User: Which surface of the target, Group-specific protein, does this antibody Fv cover?

Target: MQSTEAHMKEKQRREKIEIIFSHRVKGENFFHGYSYKWKNIVYQNYNRIQQKELEIEQLISKMEKEGIRFTQHRSLIHYPVIDFVKYIAKIYKEPLEIK

Starting Fv: VH: EVQLVQSGAEVKKPGASVKVSCKASGYTFTNYEIHWVRQAPGQGLEWIGGILPLLVLIKYRRKFQGRVTMTADTSTSTVYMELSSLRSEDTAVYYCTRPRGLDPFSPPAYWGQGTLVTVSS VL: DVQVTQSPSSLSASVGDRVTITCRSSQSISYESLKKRFSWYLHKPGKAPQLLIYGASTRASGVPDRFSGSGSGTDFTLTISSLQPEDFATYYCLQREYGSATFGQGTKVEIK

The two are predicted to dock like this:
């Protein structure tokens, strides 16, 4: 019973992660390379964004420091990033106010 | 030189629609948001909505959701705002405006000449 | 939606007076984040709004130095140090958000 419940929770968690990383935002082409790299940086910092501990501009700076290259002007990168953060919040059914 | 040139004045009956154009020149059209702002007689400035042509990303003030449609035509560098189900309180001067720069919080700095829309019975 | 509360709604003043106008944001974020979003406009009938101050305290190009902006917490102030005849107009604050903007209600500055 408890082992079966834990197995079902883990399955649901993996399914949400797959749905999140499969999602395409407007402006996916603003990033060079594989989309999972910048999306992973967003996902790993989502809780800090949701809790207003990290700003979107700081997250974009983290992407630059981790070697993510942009195909567009740096000032435009917030558009796809915000769209993806909002999608994560939608999947987890959590409130979101972006600073 | 950045310029925003709007279509001419309109007179409409209640229940009709109006479509105002805003032709941009002097900059890279797709990269900048275009916002619409109105002022009714004796009232303050009211933000209606904005569009980023590059991604066709659009936001409307909640009050106008369902009555306003914004579109962009990159081939003519023109943004349109259509307001439907017009009421007498929609009588106003409508402005299009572009932010000063590309940064996310850049303030409106370039303005069209305004378009008077009059809604009368 | 963000609410921006501007006061007073009107004031009467004489040439040479010091005038202050305030705006308050409903948004609960740090002042350092909020100040990037705040600007002030002058508006006269028949003309487009004119940007005076952006980033809470930076004067736009060509704006006389009698105009200054400041703020703390969620409160922002436009100050006109010595009112001139051309300054009788309606003033607005504006708060930007990602992809959107919210004006204050406006302050009409009239000749006493």
């Amino acid at each position: 019973m408890q082992s079966t419940e834990a197995h079902m929770k883990e399955k649901q968690r993996r399914e949400k992660i797959e749905i999140i990383f499969s999602h395409r935002v407007k402006g996916e082409n603003f990033f060079h390379g594989y989309s999972y790299k910048w999306k992973n940086i967003v996902y790993q910092n989502y809780n800090r964004i949701q809790q207003k501990e990290l700003e979107i501009e700081q997250l974009i700076s983290k992407m630059e420091k981790e070697g993510i290259r942009f195909t567009q002007h740096r000032s435009l990168i917030h558009y796809p990033v915000i769209d993806f953060v909002k999608y994560i919040a939608k999947i987890y059914k959590e409130p979101l106010e972006i600073k | 030189e950045v310029q925003l040139v709007q279509s001419g004045a309109e007179v409409k009956k209640p229940g009709a629609s109006v479509k105002v154009s805003c032709k941009a020149s002097g900059y890279t059209f797709t990269n900048y948001e275009i916002h619409w702002v109105r002022q009714a007689p004796g009232q303050g400035l009211e933000w209606i909505g904005g569009i980023l042509p590059l991604l066709v990303l659009i936001k409307y003030r909640r009050k106008f959701q369902g009555r306003v449609t914004m579109t962009a035509d990159t081939s003519t560098s023109t943004v349109y705002m259509e307001l439907s189900s017009l009421r007498s309180e929609d009588t106003a001067v409508y402005y299009c405006t572009r932010p000063r720069g590309l940064d996310p919080f850049s303030p409106p700095a370039y303005w069209g000449q305004g378009t008077l829309v009059t809604v009368s019975s | 939606d963000v609410q921006v509360t501007q006061s007073p709604s009107s004031l009467s003043a004489s040439v040479g007076d010091r005038v202050t106008i305030t705006c308050r944001s409903s948004q609960s974020i740090s002042y350092e984040s909020l100040k990037k979003r705040f600007s002030w406009y002058l508006h006269k009938p028949g003309k487009a709004p004119q940007l005076l101050i952006y980033g809470a305290s930076t004067r736009a190009s060509g704006v006389p130095d009698r105009f200054s902006g400041s703020g703390s917490g969620t409160d922002f102030t436009l100050t006109i140090s010595s009112l001139q005849p051309e300054d009788f107009a309606t003033y607005y604050c504006l708060q930007r958000e990602y992809g959107s903007a919210t004006f204050g209600q406006g302050t009409k500055v009239e000749i006493k």

Advisor: It covers a helical face bearing target H78, Y79 and I82, along with F30 and loop residues such as K26, H73 and K99. The heavy chain (HC) gathers around target Y79, while the light chain (LC) reaches the target's C-terminal tail. Numbering is sequential along each chain. All structures and binding effects here are a model's predictions, not measurements.

User: HC P104 rests against target H78. Tell me whether P104H affects binding.

Advisor: It seems to: predicted binding weakens sharply. No reliable pose emerges, so contacts cannot explain it, though proline's rigidity may help shape CDR-H3. The starting design remains the baseline.

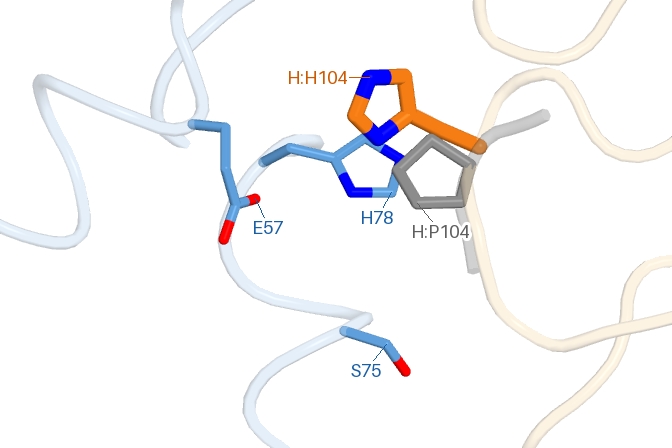
HC P104H near target E57, S75 and H78, with the old side chain gray, the new one orange and target residues blue. Each close-up shows one of several predicted models, with close polar atoms joined by dashes; the text follows the consensus of the predictions, so the two can differ.

User: HC L102 touches target H73, and LC Q27 has no lasting contact. Is HC L102N with LC Q27W an improvement or a regression?

Advisor: A large predicted regression, so neither swap stays. The binder's placement becomes uncertain. Losing a hydrophobic contact may matter, but the two swaps' effects cannot be separated.

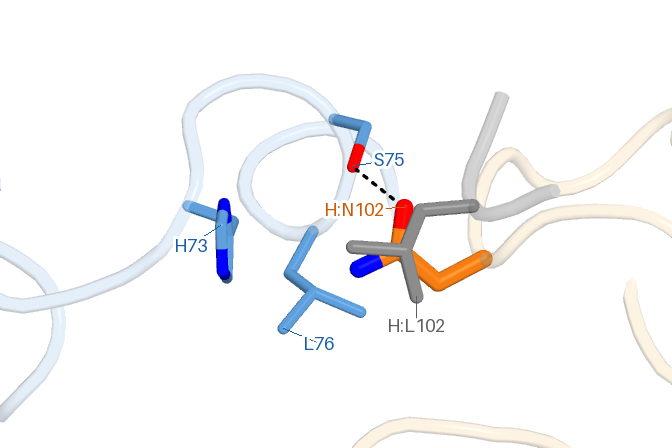
HC L102N near target H73, S75 and L76.

User: LC I29 has no consistent partner on the target. Predict which way I29W shifts affinity.

Advisor: Upward; affinity likely rises, and this variant becomes the baseline. Tryptophan lies against target K52, E97 and K99, its broad ring probably reaching surface that isoleucine cannot. LC S33 moves its hydrogen bond from target E55 to K99, while LC R37 loses its bond to that lysine's backbone.

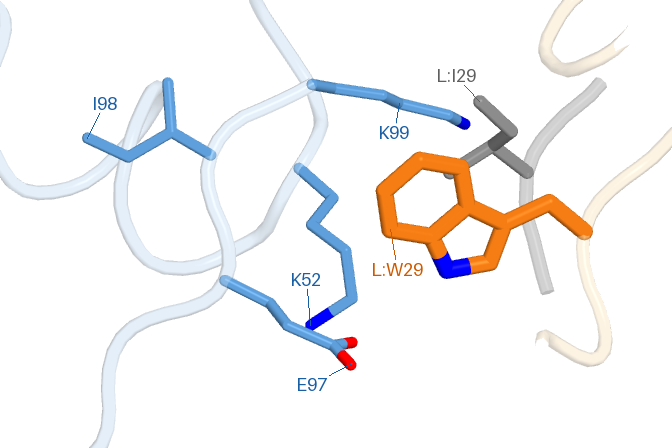
LC I29W near target K52, E97, I98 and K99.

User: HC L55 nestles among target K26, G27, F30 and Y79. Does L55Y reduce the binder's hold?

Advisor: Yes, the predicted hold is greatly reduced, so leucine stays. Tyrosine keeps those neighbours, adds target P80 and hydrogen-bonds to target D83. However, HC L57 leaves target K26, and LC Y98 loses a bond to the target K99 backbone. The larger ring may unsettle the surrounding fit.

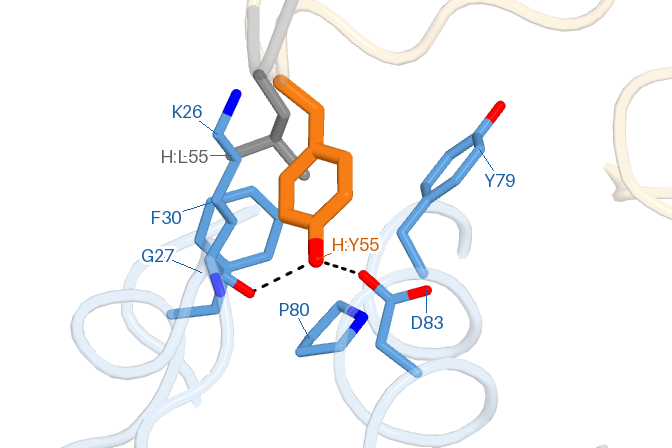
HC L55Y near target K26, F30, Y79 and D83.

User: HC L52 contacts target Y79, and LC W29 contacts target K52, E97 and K99. Tell me whether HC L52F with LC W29Q affects binding.

Advisor: It seems to: modelled binding is far weaker, and the baseline stands. Phenylalanine keeps target Y79 and adds L76, but glutamine only grazes target E97, and two LC hydrogen bonds to target K99 disappear. Removing tryptophan plausibly hurts, though phenylalanine may contribute.

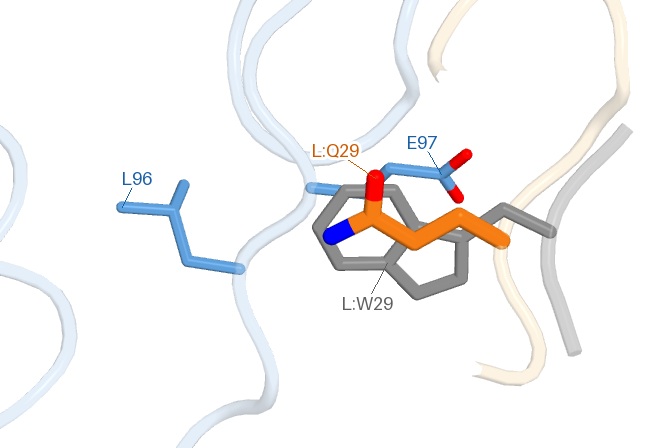
LC W29Q near target L96 and E97, with the old binder overlaid on the new pose.

User: Back to HC L55, beside target K26, G27, F30 and Y79. Is L55H an improvement or a regression?

Advisor: A severe predicted regression, with no dependable pose to inspect. Leucine stays. Taken with tyrosine, this suggests that rings bearing polar groups fit poorly beside target F30.

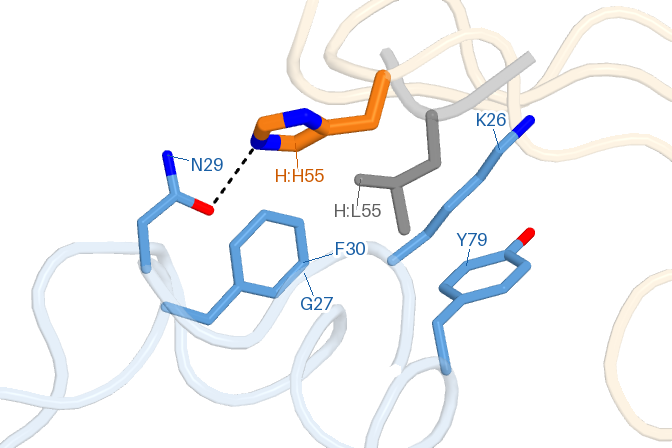
HC L55H near target K26, G27, F30 and Y79.

User: HC L57 touches target K26 and Y79, and HC L102 touches target H73. Which way do L57R and L102M together shift affinity?

Advisor: Upward; affinity likely rises, and both join the baseline. Arginine keeps target Y79 and forms a salt bridge with D83, despite the positive K86 nearby. Flexible methionine spans target H73 and L76, while HC L55 loses target G27. Charge pairing, extra hydrophobic contact or both could explain the gain.

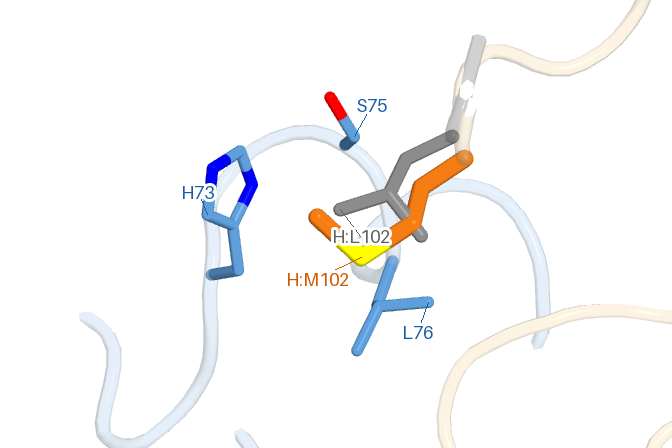
HC L102M near target H73, S75 and L76.

User: HC L55 now meets target K26, F30 and Y79. Does L55I reduce the hold?

Advisor: No, the predicted hold is about the same, and the baseline keeps leucine. Isoleucine retains target K26 and F30 but not Y79, and a salt bridge from LC K36 to target E55 disappears. A similarly sized aliphatic side chain seems acceptable where the rings are not.

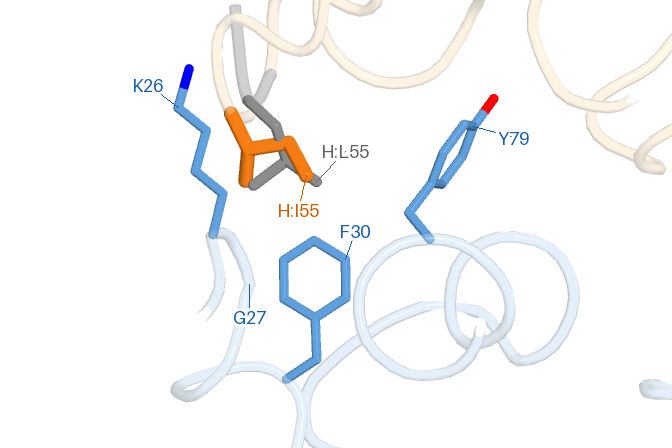
HC L55I near target K26, G27, F30 and Y79.

User: HC V56 hydrogen-bonds through its backbone to target K26. Tell me whether V56D affects binding.

Advisor: It seems to: predicted binding improves, making this the baseline. The backbone bond persists, and HC L54, P104 and F105 gain contact with target L76, Y79 and I82, respectively. HC R57 no longer sits close to target K86, though LC W29 loses target K52 and K99. Aspartate may complement the nearby lysine's charge or help the interface settle, but it shows no salt bridge.

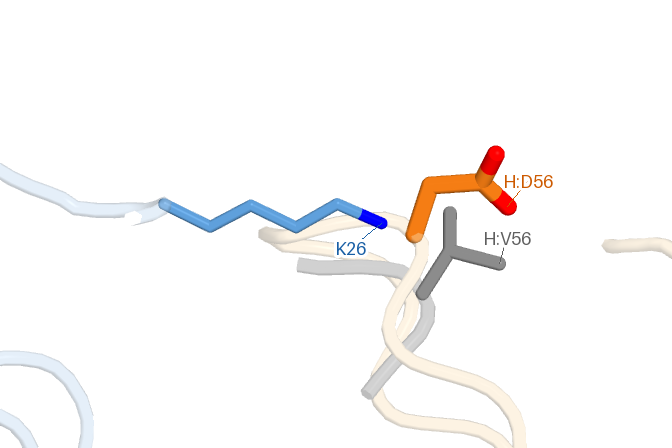
HC V56D near target K26.

User: HC D103 only brushes target S75 and Y79. Is D103H an improvement or a regression?

Advisor: Neither; it is predicted to perform on par, so aspartate stays. Histidine skims target E57, S75 and H78, while contacts elsewhere come and go. Both side chains probably engage too lightly to matter much.

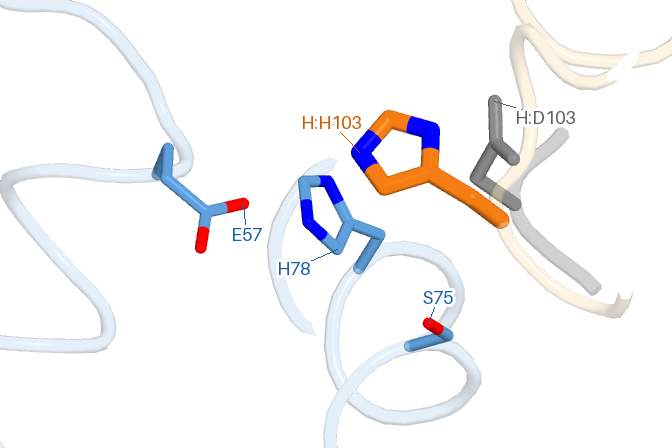
HC D103H near target E57, S75 and H78.

User: LC Y98 now lies against target Y79, I82, D83 and K86, hydrogen-bonding to D83 and the Y79 backbone. Predict which way Y98R shifts affinity.

Advisor: Downward; affinity likely drops steeply, so tyrosine stays. Arginine keeps target I82 but bonds instead to H78 and the K99 backbone, and HC D56 loses its bond to target K26. Arginine apparently cannot reproduce the way tyrosine's ring and hydroxyl fit the helix.

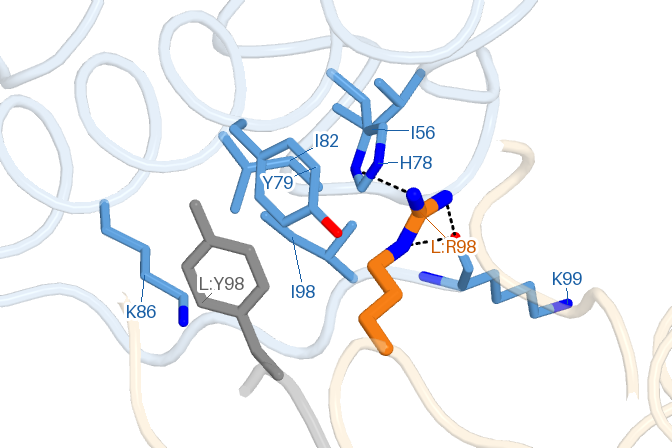
LC Y98R near target H78, Y79, I82, K86 and K99.

User: HC E33 both touches and hydrogen-bonds to target Y79. Does E33M reduce the hold?

Advisor: Yes, the modelled hold is reduced, and glutamate stays. Methionine makes only glancing contact with target Y79, and HC contacts with target L76 and I82 are lost too. The tyrosine probably needs a polar partner here.

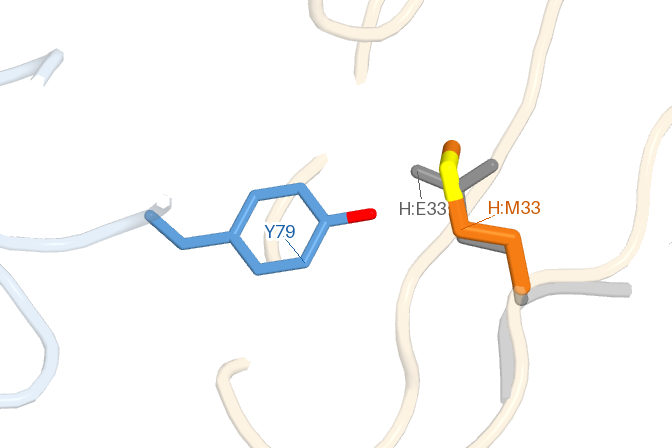
HC E33M near target Y79.

User: HC L54 touches target F30 and L76, and LC R37 bonds to the target I98 backbone. Tell me whether HC L54I with LC R37N affects binding.

Advisor: It doesn't appear to in the predictions, so the baseline stands. Isoleucine keeps target F30 and trades L76 for Q72. Asparagine makes no lasting contact and other bonds to the tail vanish, but LC Y31 gains target L54 and E55. These changes may offset one another.

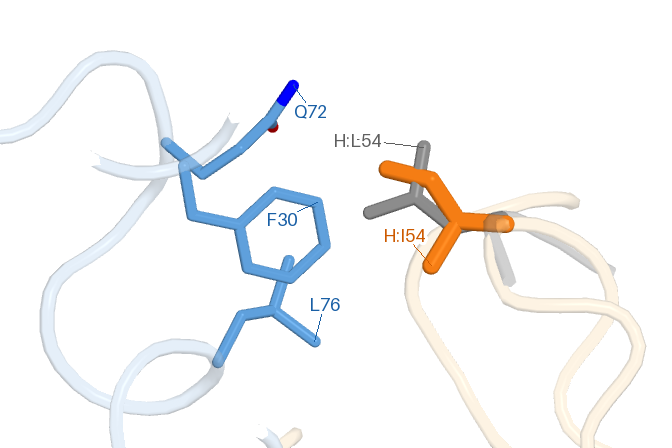
HC L54I near target F30, Q72 and L76.

User: LC S33 touches and bonds to target E97, while LC Y98 spans target Y79, I82, D83 and K86. Is S33T with Y98E an improvement or a regression?

Advisor: A large predicted regression, and neither is kept. Threonine preserves serine's contacts. Glutamate touches target I82 and forms a salt bridge with K86, but gives up Y79 and D83. Given the arginine variant, losing tyrosine is the likelier cause, though this pair does not isolate it.

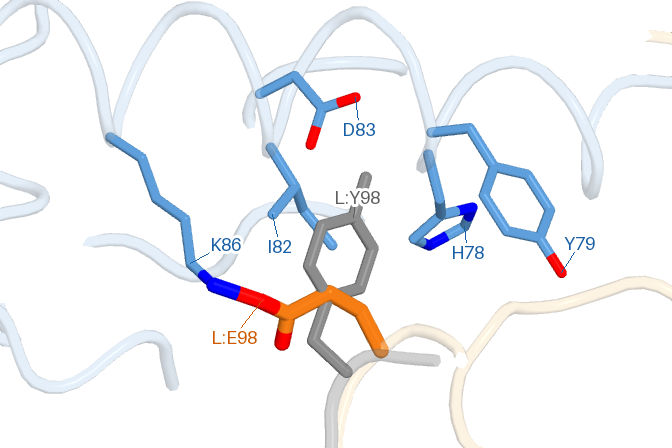
LC Y98E near target Y79, I82, D83 and K86.

User: LC F38 makes no sustained contact with the target. Which way does F38L shift affinity?

Advisor: Neither way; affinity is likely unchanged, and phenylalanine stays. Leucine also lacks a steady partner, which probably explains the tolerance, although LC K36 gains a salt bridge with target E55.

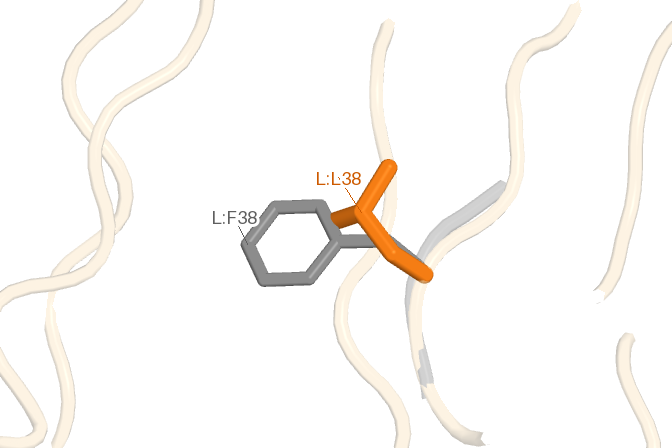
LC F38L, with no target residue close enough to draw.

User: Which design is best overall?

Advisor: The one carrying LC I29W with HC V56D, L57R and L102M. It is predicted to bind far better than the start, with a confidently modelled interface.

Final Fv: VH: EVQLVQSGAEVKKPGASVKVSCKASGYTFTNYEIHWVRQAPGQGLEWIGGILPLLDRIKYRRKFQGRVTMTADTSTSTVYMELSSLRSEDTAVYYCTRPRGMDPFSPPAYWGQGTLVTVSS VL: DVQVTQSPSSLSASVGDRVTITCRSSQSWSYESLKKRFSWYLHKPGKAPQLLIYGASTRASGVPDRFSGSGSGTDFTLTISSLQPEDFATYYCLQREYGSATFGQGTKVEIK

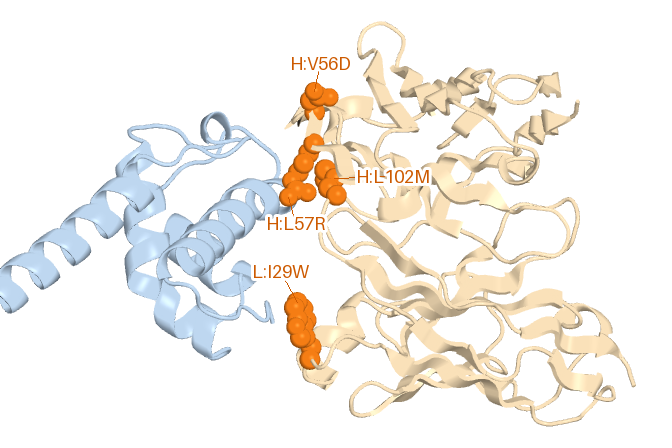
The final complex, with the target pale blue, the binder pale orange and side chains that differ from the start as orange spheres.

User: What does this target want from a binder?

Advisor: The predictions favor surrounding the helix at target Y79 and D83, with tyrosine at LC 98, a hydrogen-bonding glutamate at HC 33 and proline at HC 104. Beside target F30, they favor leucine or isoleucine at HC 55, followed by aspartate at HC 56. Arginine at HC 57 and methionine at HC 102 are favored as a pair, as is a broad tryptophan at LC 29 against the target's tail.

They argue against tyrosine or histidine at HC 55, histidine at HC 104, methionine at HC 33 and charged residues at LC 98. An added hydrogen bond or salt bridge does not ensure better predicted binding when existing contacts are lost along the way.